Interviewer: The target is a CGCGG family rSAM-modified RiPP protein, or possibly one domain of it: MSDTDTHDQTAEPITDEIHDNSWSANLEKPQYADDAELAVRDALVAIDHTTAGNHVNLVTHGDLGHPEEFLYDAIEREYGLDPEYVEQCGCGGHVTRVQVA

The starting nanobody, numbered sequentially along its chain, is: QVQLVESGGGLVQAGGSLRLSCAASRRTSDIRAMAWFRQAPGKEREFVAKIGLFNGITTYGDSVKGRFTISRDNAEYLVYLQMDSLKPEDTAVYYCAATRRPGLGRREEDYDYWGQGTQVTVSS

Co-folded model of the target and the binder:
């Protein structure tokens, strides 16, 4: 029985709670460093869980490159929202702000 | 138990417009999203559109994107589907659905509550 004690955090979505405030989603975790598809999936989940009138800051792993290269088209296509590049943080990650309504 | 009631179906000519409505009972406040699905004779239910009730975010199936608009009444669990530029291929029974689960659900299995359906028929 080789699988009972393992916790697989990469199988969990980035959040399963509704965020009734503006917040930051950490997409810099190791599972995102070389998996842009997972980063996009969890970015969309983060936006979907943010209530109207709030924003979410999507902090993507620097190893993925600039988020406009892999993330912005998906946000615009799936949700019709206009992501705004904010900054590269001291950690090397890139910060994108998405205003929800 | 949530009850969903659709209305607004009918017969319309190709190129025409129709607006469907879906009302959900207020007896459960934990509904996170509402959606429209449709089913043509002999086919599986097809995702049409979804709206998040706490964020207003909309998503659309590829076959209706740009022609259909899902919306909600801000003060009510009342959701609309405005259908423009209708084609005979849009002929189907349209079902309102609702889910208590957050997520990007586009599959029938992602939805907990279903309406009885309303017929839309688009003639050429």
């Amino acid at each position: 029985m080789s699988d009972t004690d393992t916790h697989d955090q990469t199988a969990e979505p980035i959040t399963d709670e509704i965020h009734d405030n503006s917040w930051s989603a950490n997409l810099e975790k190791p599972q995102y460093a070389d998996d842009a598809e997972l980063a996009v999936r969890d970015a969309l989940v983060a936006i979907d869980h943010t209530t109207a009138g709030n924003h979410v800051n999507l902090v993507t792993h620097g190893d993925l490159g600039h988020p406009e290269e892999f993330l912005y088209d998906a946000i615009e296509r799936e949700y019709g929202l206009d992501p705004e590049y904010v900054e590269q943080c001291g950690c090397g990650g890139h910060v994108t702000r998405v205003q929800v309504a | 138990q949530v009850q969903l009631v659709e209305s607004g179906g009918g017969l319309v000519q190709a190129g025409g417009s129709l607006r469907l409505s879906c009302a959900a009972s207020r007896r459960t406040s934990d509904i996170r999203a509402m959606a429209w699905f449709r089913q043509a004779p002999g086919k599986e239910r097809e995702f049409v559109a979804k709206i998040g009730l706490f964020n207003g975010i909309t998503t659309y199936g590829d076959s209706v994107k740009g022609r259909f608009t899902i919306s909600r009444d801000n003060a009510e669990y009342l959701v609309y589907l405005q259908m423009d530029s209708l084609k005979p291929e849009d002929t189907a029974v349209y079902y309102c659905a609702a889910t208590r689960r957050p997520g990007l659900g586009r599959r029938e299995e992602d939805y907990d509550y279903w309406g009885q359906g309303t017929q839309v028929t688009v003639s050429s």

Designer: Everything said here about structures and binding comes from computed predictions, not measurements.

Interviewer: What happens with K50D and F54H, both in CDR2?

Designer: The predicted effect is negative. In the parent, Lys50 grazes the target's Asp48, and Phe54 shares a backbone hydrogen bond with the target's Ala52. The new design has no reliable pose. An aspartate near Asp48 may be repelled, but the two substitutions cannot be separated.

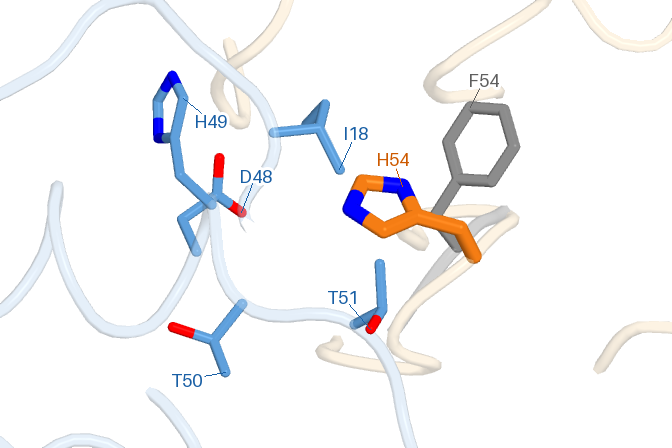
F54H on the parent's pose near target Ile18, His49 and Thr51, with the old side chain gray, the new one orange and target residues blue. The close-ups each come from a single predicted structure, whose polar contacts are dashed; the text goes by what most predictions agree on, which may be fewer bonds.

Interviewer: And L104E with R106G, in CDR3?

Designer: This design is inferior by the score. The parent's Leu104 rests against target Leu44, and its Arg106 forms a salt bridge with target Glu78. Putting a charge at a greasy contact and removing an ion pair could each explain why no convincing complex emerges.

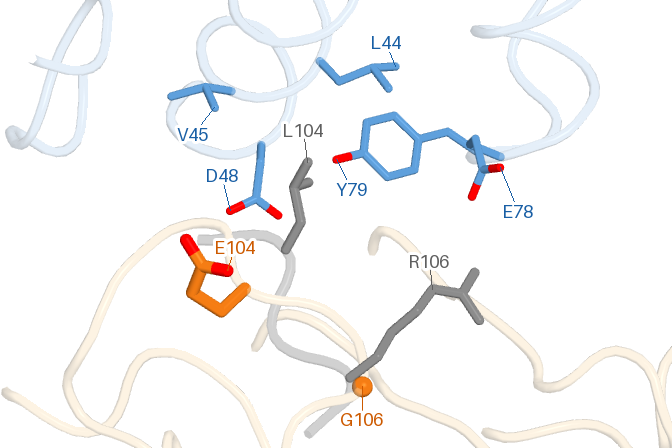
L104E and R106G on the parent's pose, with target Leu44, Val45 and Glu78.

Interviewer: How about F54R with L104P?

Designer: A predicted loss. The binder's placement becomes uncertain, so neither the bond to target Ala52 nor the contact with target Leu44 can be followed. Either the new charge or the proline might be responsible.

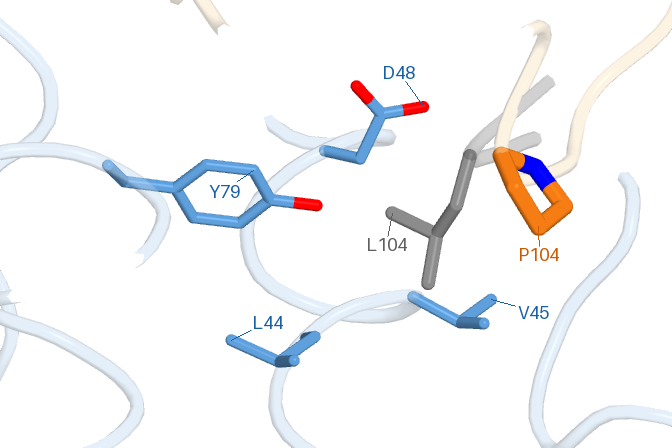
L104P on the parent's pose, with target Leu44, Val45 and Tyr79.

Interviewer: What does L104P do alone?

Designer: It is predicted to weaken binding, again without a dependable pose. Proline probably cannot reach the target's Leu44 as leucine does, and it also constrains the loop's backbone.

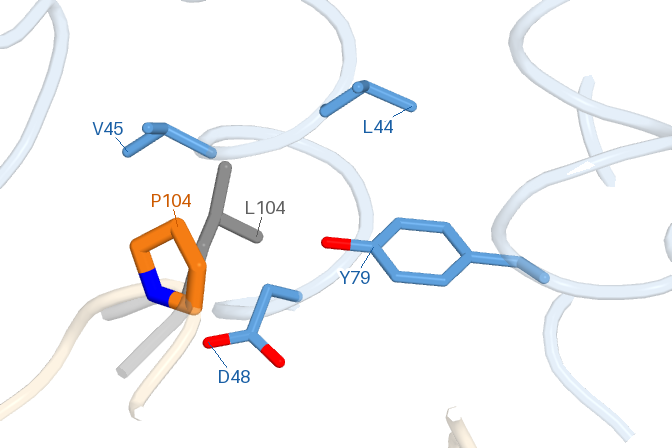
L104P alone on the parent's pose, beside target Leu44 and Val45.

Interviewer: What about I57W in CDR2 with G103K in CDR3?

Designer: The calculation strongly disfavors them. The parent's Ile57 nestles among target Ile47, Tyr79, Leu81 and Val100, while Gly103 only brushes target Asp48. Tryptophan may overfill that hydrophobic patch, or lysine may crowd the loop, but the modelled complex is too uncertain to tell.

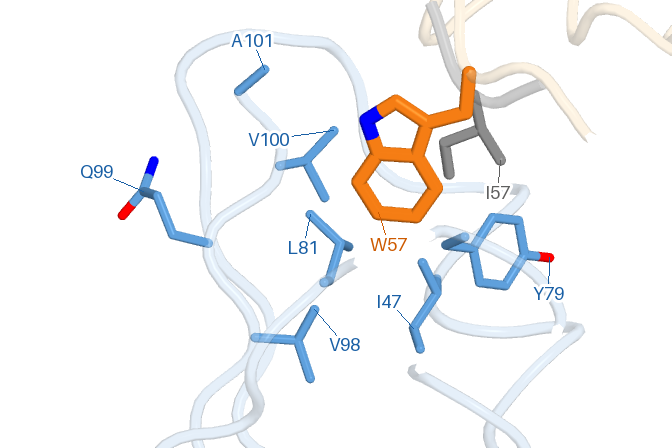
I57W among target Ile47, Tyr79, Leu81 and Val100.

Interviewer: And F54L by itself?

Designer: The predicted effect is negative, and the binder finds no settled position. Leucine could in principle keep the backbone bond to target Ala52, so that contact does not explain the result. The aromatic ring may supply a shape that leucine lacks.

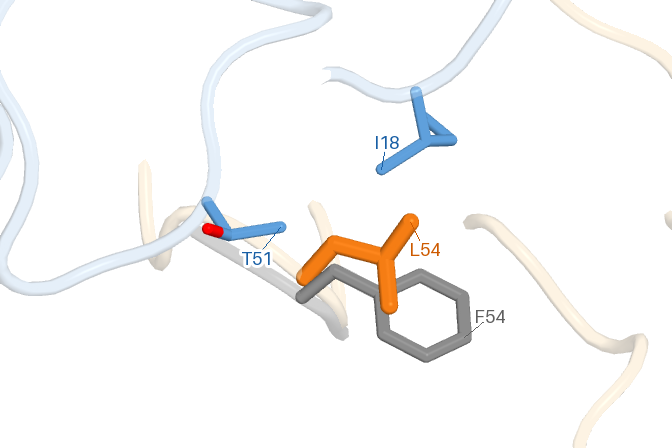
F54L on the parent's pose, near target Ile18 and Thr51.

Interviewer: How does P102L in CDR3 fare?

Designer: It is a predicted gain, and becomes the parent. Pro102 lies against target His49; leucine keeps that contact and also reaches target Ile18. The binder's Phe54 picks up target Thr51 as well. A longer hydrophobic side chain seems to cover more of this surface.

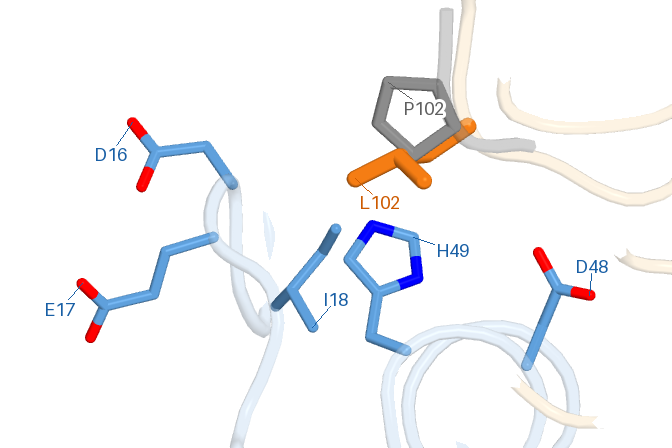
P102L with target Asp16, Glu17, Ile18 and His49.

Interviewer: From there, what about N55D in CDR2 with R106S?

Designer: They are greatly inferior by the score, with no trustworthy pose. The parent's Asn55 hydrogen-bonds to both the backbone and side chain of target Asp48. Aspartate lacks the amide donor and brings a like charge, while serine cannot replace the salt bridge from Arg106 to target Glu78. Both could contribute.

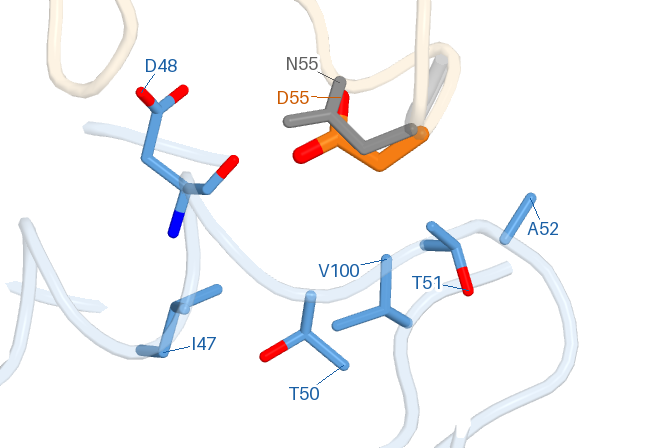
N55D on the parent's pose, near target Asp48, Thr50 and Thr51.

Interviewer: And F54Y with L102I?

Designer: Together they are predicted to strengthen binding greatly, and both carry forward. Tyr54 keeps target Ile18 and the Ala52 bond but leaves His49 and Thr51. Ile102 retains target His49 and trades Ile18 for Pro13, Thr15, Asp16 and Glu17. The binder's Asn55 now touches target Thr51 and bonds to the Thr50 backbone, while Gly103 gains a backbone hydrogen bond to target His49. The loops appear to seat better, though neither substitution can take sole credit.

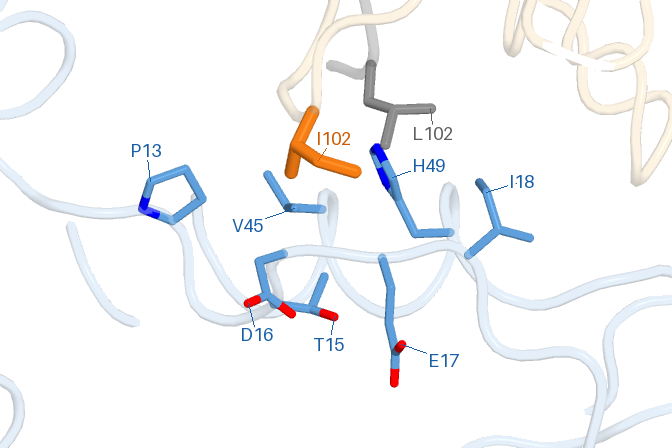
L102I with target Pro13, Thr15, Asp16, Glu17 and His49.

Interviewer: What follows from Y54F with R100L in CDR3?

Designer: The calculation favors this design, making it the parent. Phe54 keeps tyrosine's contacts with target Ile18 and Ala52, so the hydroxyl looks dispensable. The binder's position 100 has no consistent target contact before or after. The contacts leave this gain unexplained.

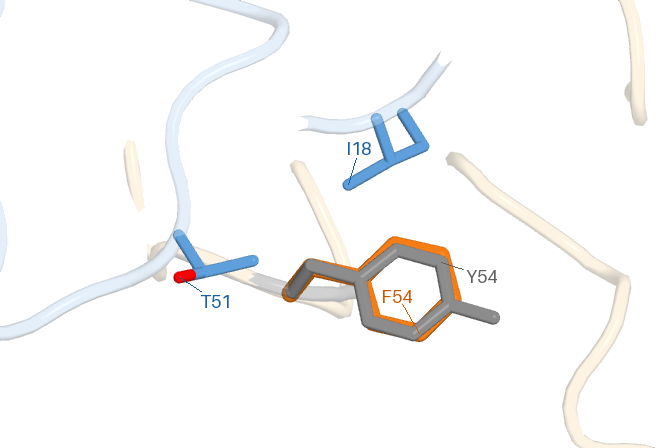
Y54F beside target Ile18 and Thr51.

Interviewer: What about N55T with R106N?

Designer: A large predicted loss, with no credible placement. The parent's Asn55 bonds to the backbone of target Asp48 and Thr50 and leans on Thr51. Threonine may be too short to do the same, and a neutral Asn106 cannot form the salt bridge to target Glu78.

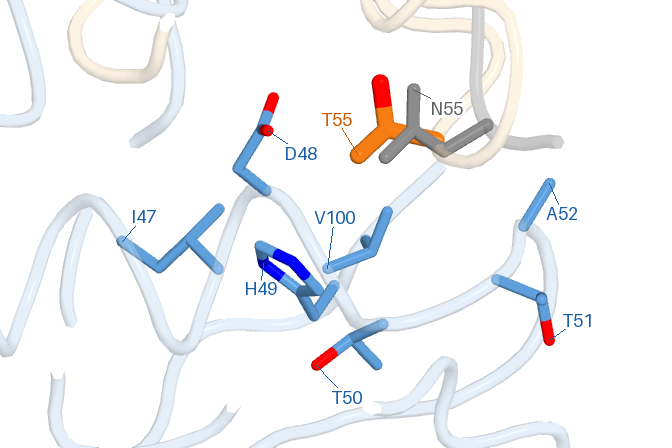
N55T with target Asp48, Thr50 and Thr51.

Interviewer: And F54M with L104I?

Designer: The predicted effect is strongly negative. Met54 preserves the contacts with target Ile18 and Ala52, and Asn55 adds a bond to target Asp48. However, Leu104 spans Arg41, Leu44 and Val45 on a target helix, whereas isoleucine reaches only Val45. Branching closer to the backbone may fit poorly there, though losing the ring at 54 could also matter.

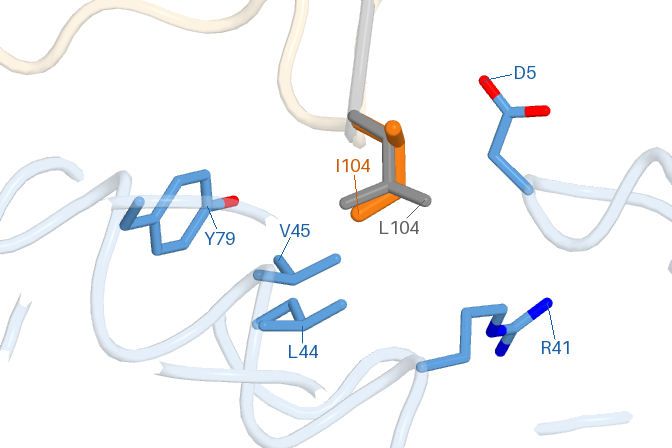
L104I with target Arg41, Leu44 and Val45.

Interviewer: How do I102F and L104F compare with the parent?

Designer: They are predicted to weaken binding sharply. Phe102 keeps target His49 but swaps Thr15, Asp16 and Glu17 for Ile18, and Phe104 holds only target Leu44. In CDR1, Arg32 loses its contact with target Ile18, its salt bridge to Asp48 and its hydrogen bond to His49. The bulkier rings may shift the binder enough to disturb a neighboring loop.

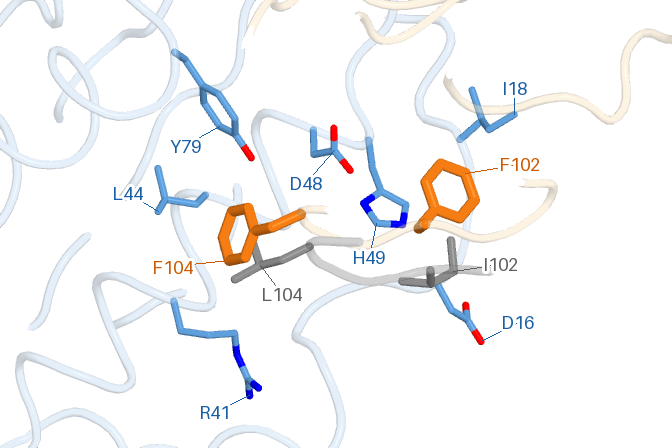
I102F and L104F with target Ile18, Leu44, Asp48 and His49.

Interviewer: What about F54G with R101L in CDR3?

Designer: The pair is heavily disfavored by the calculation, and its pose is unresolved. Glycine removes the ring that lies on target Ile18 and may loosen the backbone that bonds to Ala52. The parent's Arg101 only skims target His49, so its part is unclear.

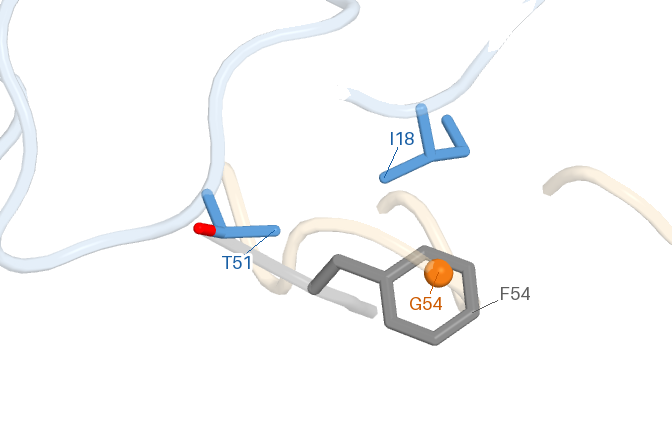
F54G near target Ile18 and Thr51.

Interviewer: And G103Y with R106N?

Designer: A large predicted loss. Tyr103 touches target Pro13, Arg41 and Val45 and hydrogen-bonds to Arg41, but glycine's backbone bond to His49 disappears. Asn106 hardly reaches target Glu78. The binder's Arg32 and Lys50 lose their salt bridges to target Asp48, and Arg32 leaves Ile18. Asn55 gains contacts with target Ile47 and Val100, and Thr59 with the Glu78 backbone, but these apparently cannot make up for the lost interactions.

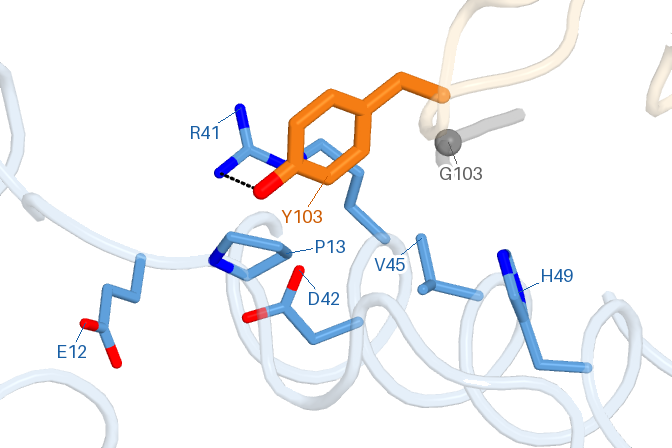
G103Y with target Pro13, Arg41, Val45 and His49.

Interviewer: What do F54E and G103R do?

Designer: The design is far inferior by the score, with no well-defined complex. Glutamate replaces the ring on target Ile18 with a charge, and arginine adds bulk where Gly103 bonds to target His49. Either could be disruptive.

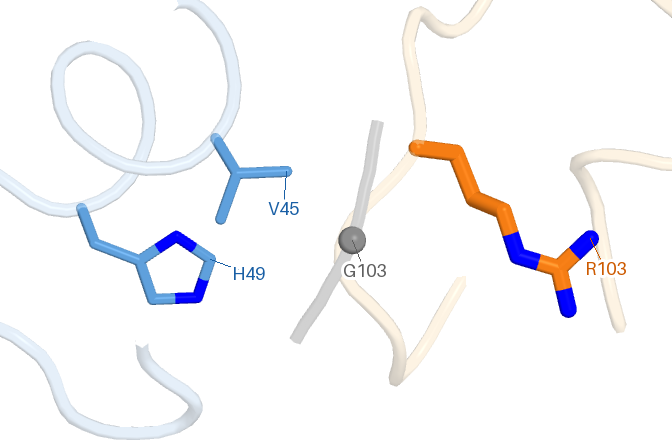
G103R near target Val45 and His49.

Interviewer: Which design is best overall?

Designer: The one produced by Y54F with R100L. It differs from the start only by R100L and P102I, is far superior by the score, and has a confidently predicted interface: QVQLVESGGGLVQAGGSLRLSCAASRRTSDIRAMAWFRQAPGKEREFVAKIGLFNGITTYGDSVKGRFTISRDNAEYLVYLQMDSLKPEDTAVYYCAATLRIGLGRREEDYDYWGQGTQVTVSS

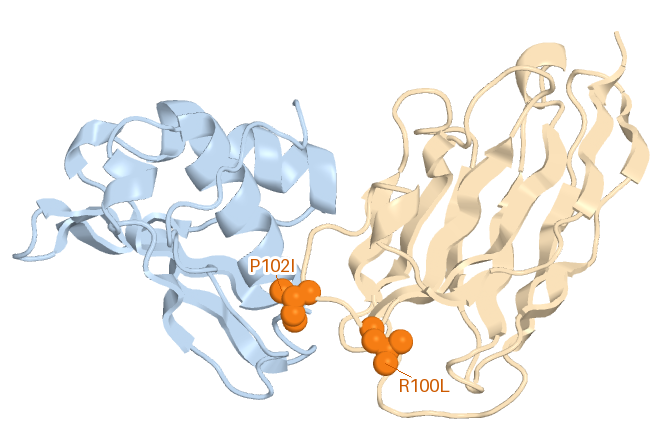
The final complex, with the target pale blue, the binder pale orange and side chains that differ from the start as orange spheres.

Interviewer: What does this target want from a binder?

Designer: The predictions favor positive charges facing its acidic residues: the binder's Arg32 and Lys50 at Asp48, and Arg106 at Glu78. They also favor well-fitted hydrophobic side chains: an aromatic ring at 54 on target Ile18, Ile57 on target Ile47, Tyr79 and Val100, Ile102 between target His49 and Thr15 to Glu17, and Leu104 along the target helix at Arg41, Leu44 and Val45. Asn55 offers an amide to the target's backbone, and a small Gly103 seems to permit the bond to His49.

They argue against leucine at 54 and proline at 104. More tentatively, because these substitutions come in pairs, avoid acids near target Asp48, charges at 54, bulky replacements at 57 or 102 to 104, and giving up Asn55 or Arg106.